# Reading a Nanobody Interface on a Bacterial Response Regulator Domain

The surface covered by this nanobody (VHH) lay across helices and neighboring loops of a bacterial response regulatory domain-containing protein. It mixed hydrophobic side chains with glutamates and arginines. All structures and binding effects described here came from computation rather than measurement.

Target sequence: MEKILAIDDEEDILNLIRDILSAEGFEVETSLSAEYGITLLERYSPDLILLDLMLPGMDGWEFLRIIKSDDRFKDVPVILLTCRGELRDKVLGLESGAADYITKPFTPDGLIQRIRTLLKEKEDGQNR

Starting nanobody: EVQLVESGGGLVQAGGSLRLSCVASGISSDINNMAWYRQPPGNERDWVATITSLGAYYADSVKGRFTVSRDNAKNTLYLQMNSLEPEDTATYYCWDIYRQIWGQGTLVTVSS

Predicted structure:
Amino acid sequence: MEKILAIDDEEDILNLIRDILSAEGFEVETSLSAEYGITLLERYSPDLILLDLMLPGMDGWEFLRIIKSDDRFKDVPVILLTCRGELRDKVLGLESGAADYITKPFTPDGLIQRIRTLLKEKEDGQNR
Amino acid sequence: EVQLVESGGGLVQAGGSLRLSCVASGISSDINNMAWYRQPPGNERDWVATITSLGAYYADSVKGRFTVSRDNAKNTLYLQMNSLEPEDTATYYCWDIYRQIWGQGTLVTVSS
């Protein structure tokens, strides 16, 4: 069972993500903040992270930098969630090591397809 | 009734150093997941540093100058602040991530 961590400060978004992905057979943990999300990584080993960029406190950019600079987590694909598909945001996300972007609002099928594509790529690349 | 009390703030010249303390009382377990924030005059609180069992993490504006640490025996969180700049002037707060409890703050003023 593939494991997803979703970080977003909007509880309704996290509930929607959990509903969509649990129906598809994913194990989902959610966090309302980047700081709490870091504490979860002590005991929860996600196969993929969904990360909102606009978080209070430690924002999504700082979280992404932390994850990608740490050998324990740098290989976990991160999909950024954004309210608008600004071209500059997408370019900066790619330079920071994000694997993909999803604009809000998203469709269930769109979310599922992006996740399965990245998890398939990770599985195919397991030969180093 | 968990309480967090910060201390160690004060007036310091630019380039100077201060060490802040945050003492936790009324807890039954260690202070494992803590953060420092600061609120410059007239502004919102900004994240400064976080310490967890996985490591210590810093905002870009303080990286290399500030160090967060803790003493489990004393239930005390520290923030060592070096090479202080006037832009570091703020009220500094400690924050317990799990319990969502703020301290009352300690004022740091960095004069040019």
């Amino acid at each position: 069972m593939e494991k997803i961590l979703a970080i977003d400060d909007e509880e309704d978004i996290l509930n929607l993500i959990r509903d969509i992905l649990s129906a598809e057979g994913f194990e989902v943990e959610t966090s309302l903040s980047a700081e709490y999300g870091i504490t979860l990584l002590e005991r929860y080993s996600p196969d993929l992270i969904l990360l909102d960029l606009m978080l209070p406190g430690m924002d999504g950019w700082e979280f992404l930098r932390i994850i990608k600079s740490d050998d324990r987590f740098k290989d976990v694909p991160v999909i950024l969630l954004t309210c608008r598909g600004e071209l500059r945001d997408k370019v900066l996300g790619l330079e920071s090591g994000a694997a993909d972007y999803i604009t809000k609002p998203f469709t269930p099928d769109g979310l599922i397809q992006r996740i399965r594509t990245l998890l398939k790529e990770k599985e195919d690349g397991q030969n180093r | 009734e968990v309480q967090l009390v910060e201390s160690g703030g004060g007036l310091v010249q630019a380039g100077g150093s201060l060490r802040l303390s945050c003492v936790a009382s009324g807890i039954s377990s260690d202070i494992n997941n803590m953060a420092w924030y600061r609120q410059p005059p007239g502004n919102e609180r900004d994240w400064v540093a976080t310490i967890t069992s996985l490591g210590a993490y810093y905002a870009d504006s303080v990286k290399g100058r500030f160090t967060v640490s803790r003493d489990n025996a004393k239930n005390t969180l520290y923030l060592q602040m070096n090479s202080l700049e006037p832009e570091d002037t703020a009220t500094y707060y400690c924050w317990d991530i799990y319990r969502q409890i703020w301290g009352q703050g300690t004022l740091v003023t960095v004069s040019s």

Residues are numbered sequentially along each chain, without an antibody numbering scheme. At the start, the binder's CDR1 touched target Thr39, CDR2 lay against Ile38, Glu42 and their neighbors, and CDR3 met Glu35 and Tyr36. Framework residues reached target Glu35, Gly57, Met58, Glu62 and Arg65. Every mutation below was made in the binder, and each mutant was compared with its parent, the best design up to that point.

## 1. Asparagine 33 to glutamate

The asparagine 33 to glutamate mutant showed greatly reduced predicted binding. In the parent, this CDR1 residue rested against target Thr39, but the mutant could not be placed on the target with confidence. A new negative charge may have been unwelcome near target Glu42. The parent was kept.

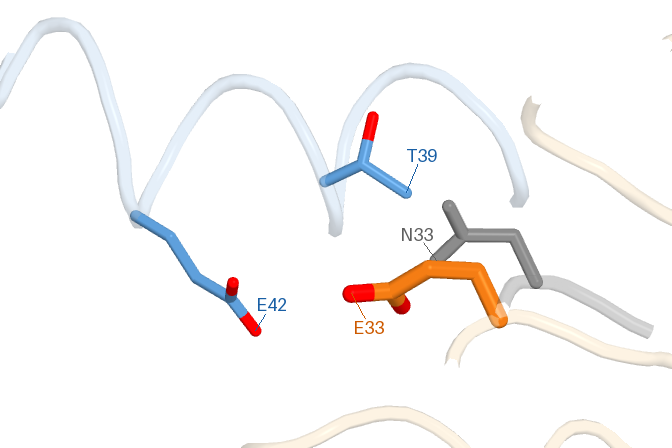
Asparagine 33 to glutamate beside target Thr39 and Glu42, with the old side chain in gray, the new one in orange and target residues in blue. Throughout, dashed lines are the polar contacts of just the one model drawn; some don't hold up in repeat predictions, and the text doesn't count them.

## 2. Threonine 52 to arginine and serine 53 to lysine

Changing threonine 52 to arginine and serine 53 to lysine probably made binding much weaker. In CDR2, Thr52 had grazed target Ile38 and Thr39, while Ser53 hydrogen-bonded to target Glu42. No reliable complex emerged for the mutant. Positive charges might seem suited to nearby glutamates, but these long side chains may have lacked room. Neither mutation could be blamed individually, and both were dropped.

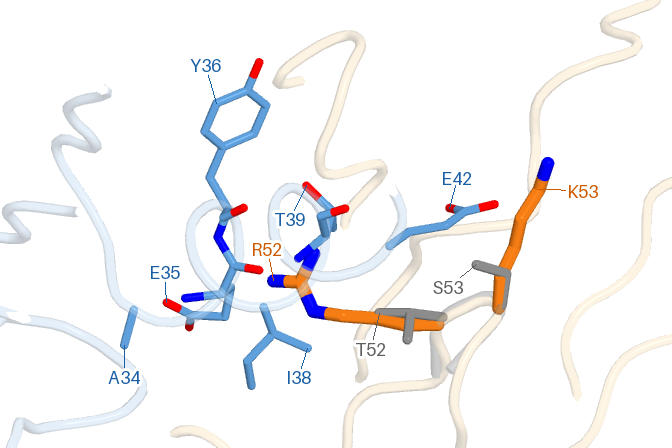
Threonine 52 to arginine and serine 53 to lysine, overlaid on the parent's pose near target Glu35, Ile38, Thr39 and Glu42.

## 3. Serine 53 to aspartate

The predicted effect of serine 53 to aspartate was roughly neutral. Serine's hydrogen bond to target Glu42 gave way to a backbone hydrogen bond and packing against the same residue. Those contacts may have offset the cost of bringing two negative charges together. Serine stayed.

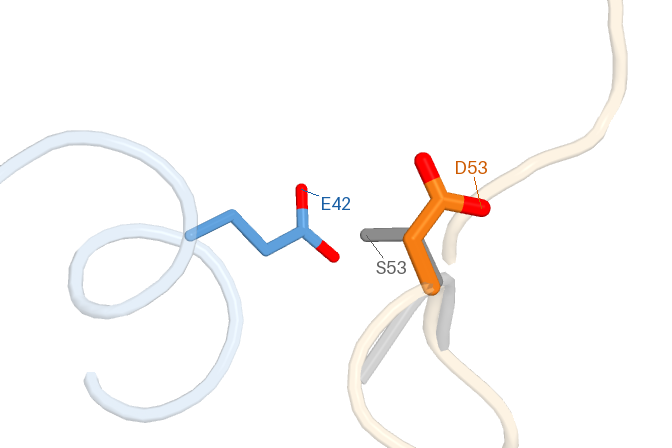
Serine 53 to aspartate next to target Glu42.

## 4. Isoleucine 97 to histidine

According to the structural model, isoleucine 97 to histidine sharply decreased binding. This CDR3 isoleucine had packed against target Glu35 and Tyr36, whereas the mutant had no dependable pose. A flat, polar ring was presumably a poor substitute for a branched hydrocarbon. The parent remained unchanged.

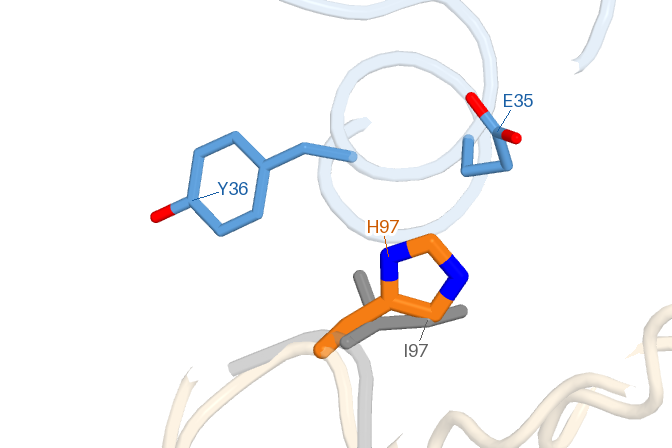
Isoleucine 97 to histidine, overlaid on the parent's pose beside target Glu35 and Tyr36.

## 5. Threonine 52 to glutamate and leucine 54 to lysine

The mutant combining threonine 52 to glutamate with leucine 54 to lysine showed much poorer predicted binding. Thr52 had made only glancing contact, but Leu54, also in CDR2, had nestled among target Ile38, Leu41, Glu42, Arg72 and Phe73. The mutant's position was uncertain. Charging this largely hydrophobic contact was a plausible cause, although the two effects could not be separated. Neither mutation was retained.

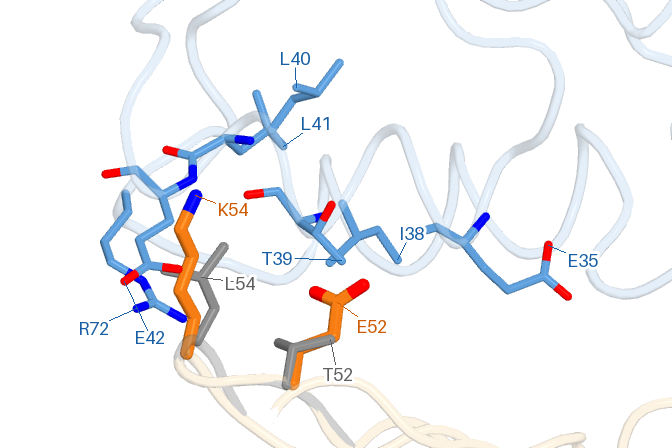
Threonine 52 to glutamate and leucine 54 to lysine, overlaid on the parent's pose near target Ile38, Leu41, Glu42 and Arg72.

## 6. Tyrosine 98 to valine

The tyrosine 98 to valine mutant was predicted to bind far more strongly. Tyrosine at this CDR3 position had packed only on target Tyr36, while valine reached Thr39 as well. Elsewhere, binder Thr52 settled against target Ile38 and binder Trp95 against target Glu35, although binder Leu54 lost its packing on target Arg72. The smaller, branched side chain may have let the surfaces fit together more closely. This mutant became the parent.

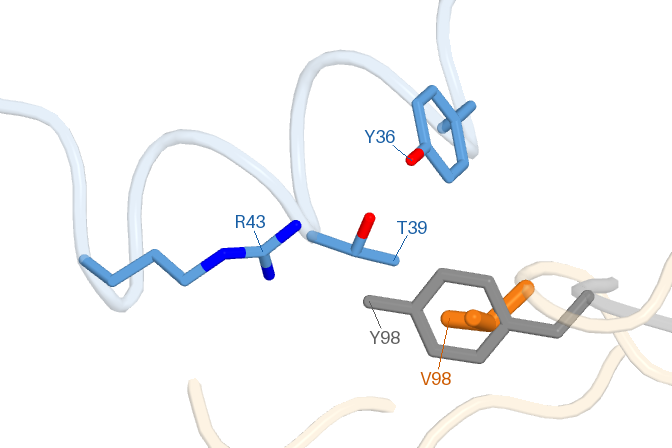
Tyrosine 98 to valine with target Tyr36, Thr39 and Arg43.

## 7. Leucine 54 to proline

The modelled effect of leucine 54 to proline was strongly detrimental. Leucine had packed on target Ile38, Glu42 and Phe73, but proline touched only Glu42. Binder Ser53 also lost its hydrogen bonds to target Glu42. Proline probably fell short of the hydrophobic patch, and its constrained backbone may have distorted the loop. Leucine was kept.

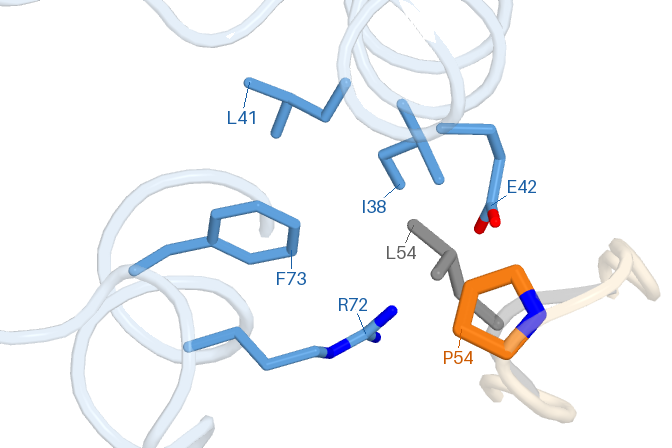
Leucine 54 to proline among target Ile38, Leu41, Glu42, Arg72 and Phe73.

## 8. Serine 53 to glycine and alanine 56 to threonine

In the model, serine 53 to glycine together with alanine 56 to threonine increased binding. Gly53 gave up serine's side-chain hydrogen bond to target Glu42 but preserved the backbone one. Position 56, also in CDR2, made no lasting target contact before or after. The contacts did not explain the gain, and neither mutation could take sole credit, though a change in loop shape was possible. Both were carried forward.

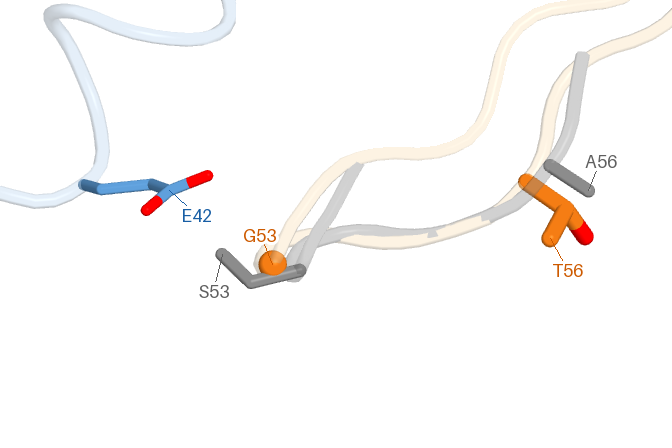
Serine 53 to glycine and alanine 56 to threonine, shown with target Glu42.

## 9. Tyrosine 57 to phenylalanine

The tyrosine 57 to phenylalanine mutant showed essentially unchanged predicted binding. At this CDR2 position, both rings packed on target Ile38 and Ile66, suggesting that the hydroxyl contributed little. Binder Leu54 lost its backbone hydrogen bond to target Arg72 without an evident penalty. Tyrosine remained in the parent.

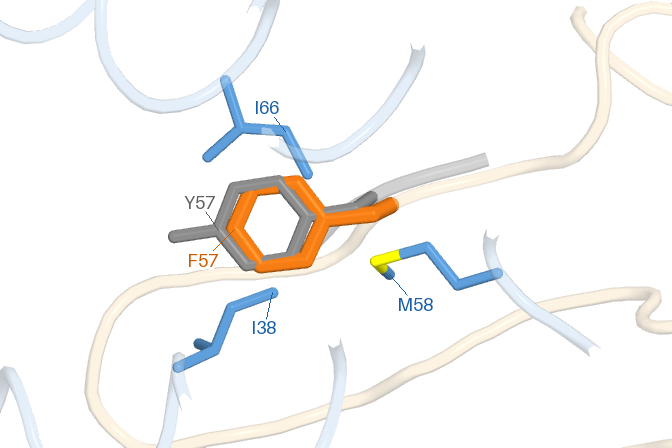
Tyrosine 57 to phenylalanine against target Ile38, Met58 and Ile66.

## 10. Threonine 52 to alanine

The threonine 52 to alanine mutant was expected to bind much less strongly. Threonine had packed on target Ile38, whereas alanine only brushed Ile38 and Glu42. Removing both the methyl and hydroxyl branches probably left this part of the interface underfilled. The mutation was discarded.

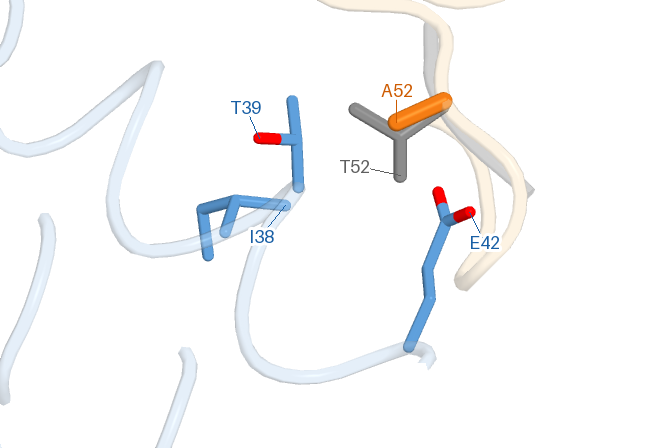
Threonine 52 to alanine near target Ile38, Thr39 and Glu42.

## 11. Threonine 52 to serine

The computed effect of threonine 52 to serine was detrimental, though less so than that of alanine. Serine also merely grazed target Ile38 and Glu42, and binder Trp95 lost its packing on target Glu35. Since serine has threonine's hydroxyl but lacks its methyl, the comparison suggested that the methyl supported packing and the hydroxyl had some value of its own. Threonine stayed.

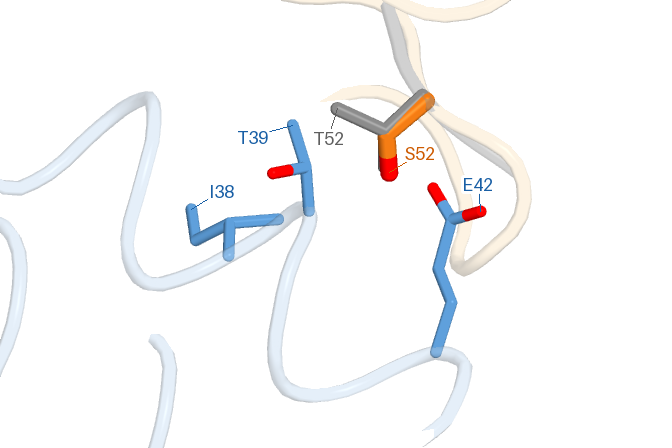
Threonine 52 to serine near target Ile38, Thr39 and Glu42.

## 12. Threonine 50 to glycine

According to the model, threonine 50 to glycine decreased binding. This CDR2 threonine had lightly touched target Glu35 and Met58. Glycine made no persistent contact, and binder Trp95 again lost its packing on target Glu35. Even a lightly contacting side chain may therefore have helped to support its neighbors. The parent was retained.

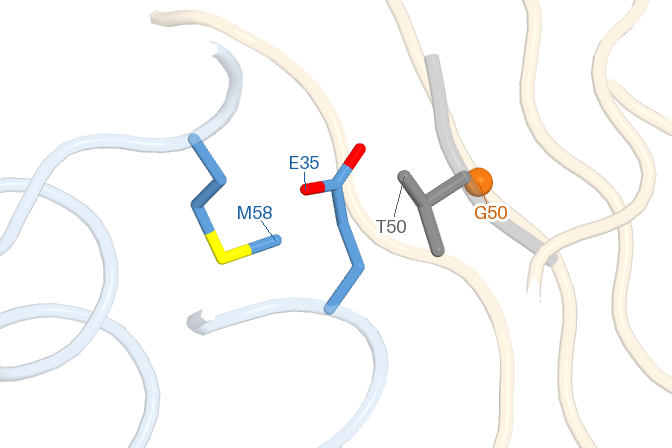
Threonine 50 to glycine with target Glu35 and Met58.

## 13. Tyrosine 57 to methionine

The tyrosine 57 to methionine mutant showed reduced predicted binding. Methionine maintained the packing on target Ile38 and Ile66 and added Met58, so a wider set of partners did not mean a better design. Given that phenylalanine had been tolerated, a rigid aromatic ring probably suited this surface better than a flexible chain. Tyrosine was kept.

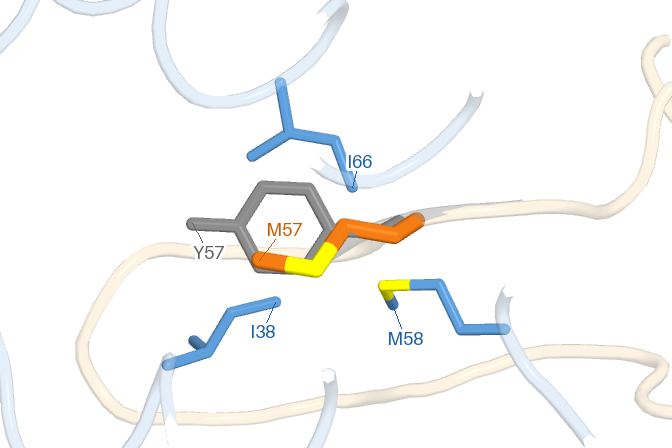
Tyrosine 57 to methionine against target Ile38, Met58 and Ile66.

## 14. Isoleucine 97 to tyrosine

The isoleucine 97 to tyrosine mutant probably bound far less strongly. In this parent, isoleucine lay against target Glu35, Tyr36 and Thr39. With tyrosine, as with histidine, the model found no convincing arrangement of the two proteins. Both results suggested that the site fitted a compact aliphatic side chain better than a ring. Isoleucine stayed.

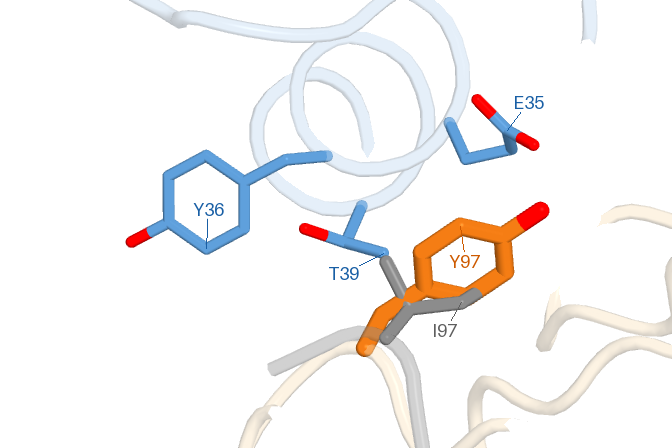
Isoleucine 97 to tyrosine, overlaid on the parent's pose beside target Glu35, Tyr36 and Thr39.

## 15. Leucine 54 to glutamine

The predicted effect of leucine 54 to glutamine was severely detrimental. Glutamine still packed on target Ile38 and Glu42, and it formed hydrogen bonds with Leu41, Glu42 and Arg72. However, leucine's packing on target Leu41 and Phe73 disappeared, as did that of binder Trp95 on target Glu35. Hydrogen bonds apparently could not replace the hydrophobic fit, perhaps because polar groups must give up water to form them. The mutation was not adopted.

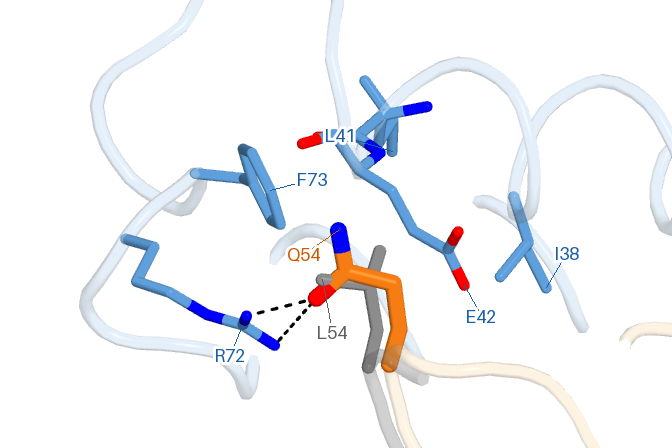
Leucine 54 to glutamine among target Ile38, Leu41, Glu42, Arg72 and Phe73.

## 16. Glutamine 100 to aspartate

In the structural model, glutamine 100 to aspartate increased binding. Neither side chain at this CDR3 position touched the target consistently, so the contacts offered no explanation. An indirect influence on the loop was conceivable but unproven. This mutant became the parent.

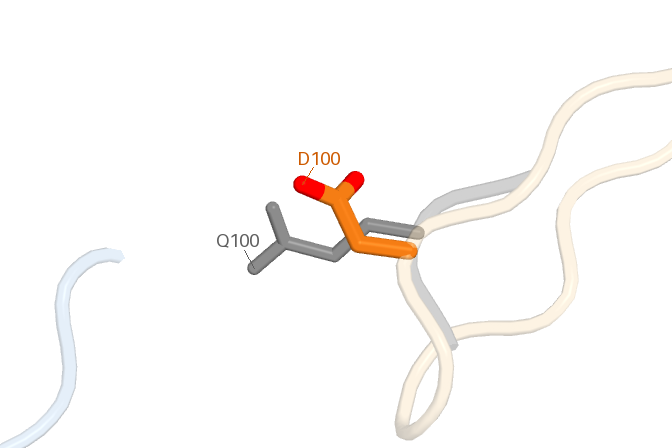
Glutamine 100 to aspartate, with no target residue close enough to be drawn.

## 17. Valine 98 to isoleucine

The valine 98 to isoleucine mutant showed about the same predicted binding as its parent. Both side chains packed on target Tyr36 and Thr39. The site seemed to accept either branched aliphatic residue, with no clear benefit from the extra carbon. Valine was retained.

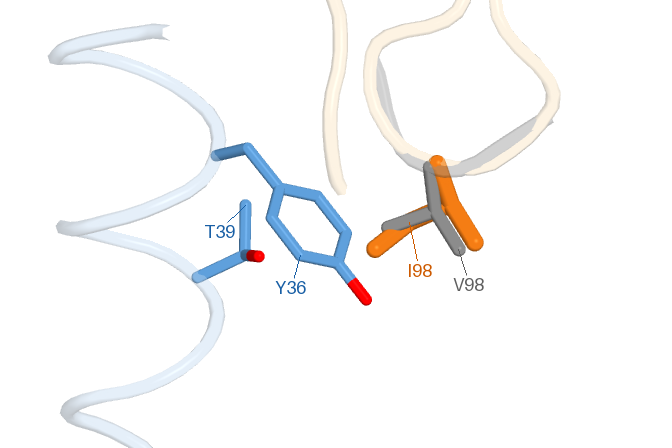
Valine 98 to isoleucine beside target Tyr36 and Thr39.

## 18. Threonine 52 to histidine and leucine 54 to aspartate

Changing threonine 52 to histidine and leucine 54 to aspartate was predicted to weaken binding greatly. The parent's Thr52 packed on target Ile38, and its Leu54 on target Ile38, Leu41, Glu42, Arg72 and Phe73. The mutant yielded no trustworthy complex. Histidine may have crowded the interface, and aspartate may have brought charge to a hydrophobic patch beside target Glu42, but their effects were not separated. Both were dropped.

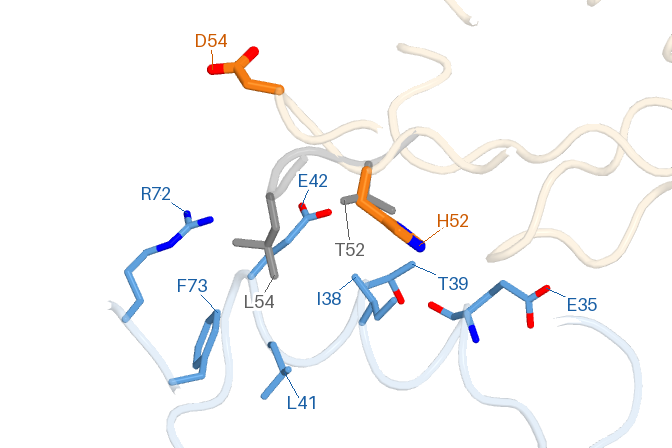
Threonine 52 to histidine and leucine 54 to aspartate, overlaid on the parent's pose near target Ile38, Leu41, Glu42, Arg72 and Phe73.

## The best design

The best design carried serine 53 to glycine, alanine 56 to threonine, tyrosine 98 to valine and glutamine 100 to aspartate. Its modelled interface was confident, and its predicted binding was far better than that of the starting nanobody.

Final sequence: EVQLVESGGGLVQAGGSLRLSCVASGISSDINNMAWYRQPPGNERDWVATITGLGTYYADSVKGRFTVSRDNAKNTLYLQMNSLEPEDTATYYCWDIVRDIWGQGTLVTVSS

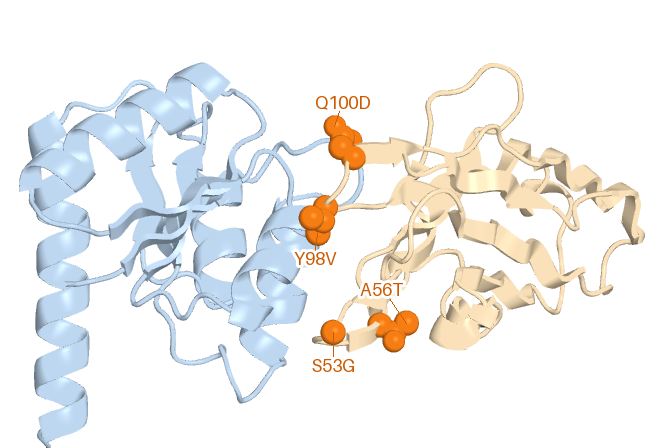
The final complex, with the target in pale blue, the binder in pale orange and side chains that differ from the start as orange spheres.

## What this target wants from a binder

The predictions favored well-fitted hydrophobic packing from two loops. In CDR2, they favored leucine at 54 against target Ile38, Leu41 and Phe73, threonine at 52 against Ile38, and tyrosine or phenylalanine at 57 against Ile38 and Ile66. In CDR3, they favored isoleucine at 97 and valine or isoleucine at 98, covering target Tyr36 and Thr39.

Binder Asn33 and Thr50 were worth keeping over the alternatives tried. Position 53 was more tolerant, with serine, aspartate and glycine each able to reach target Glu42 through a backbone hydrogen bond. Gly53 with Thr56, and separately Asp100, helped for reasons the contacts left open. The framework contacts of binder Tyr37 with target Glu35, Trp47 with Met58, and Asp60 with Arg65 were present at both start and finish but were never tested.

The predictions argued against rings at binder position 97, tyrosine at 98, glutamate at 33, methionine at 57, smaller residues at 50 or 52, and proline or glutamine at 54. They also disfavored every paired mutation that brought charge into positions 52 to 54.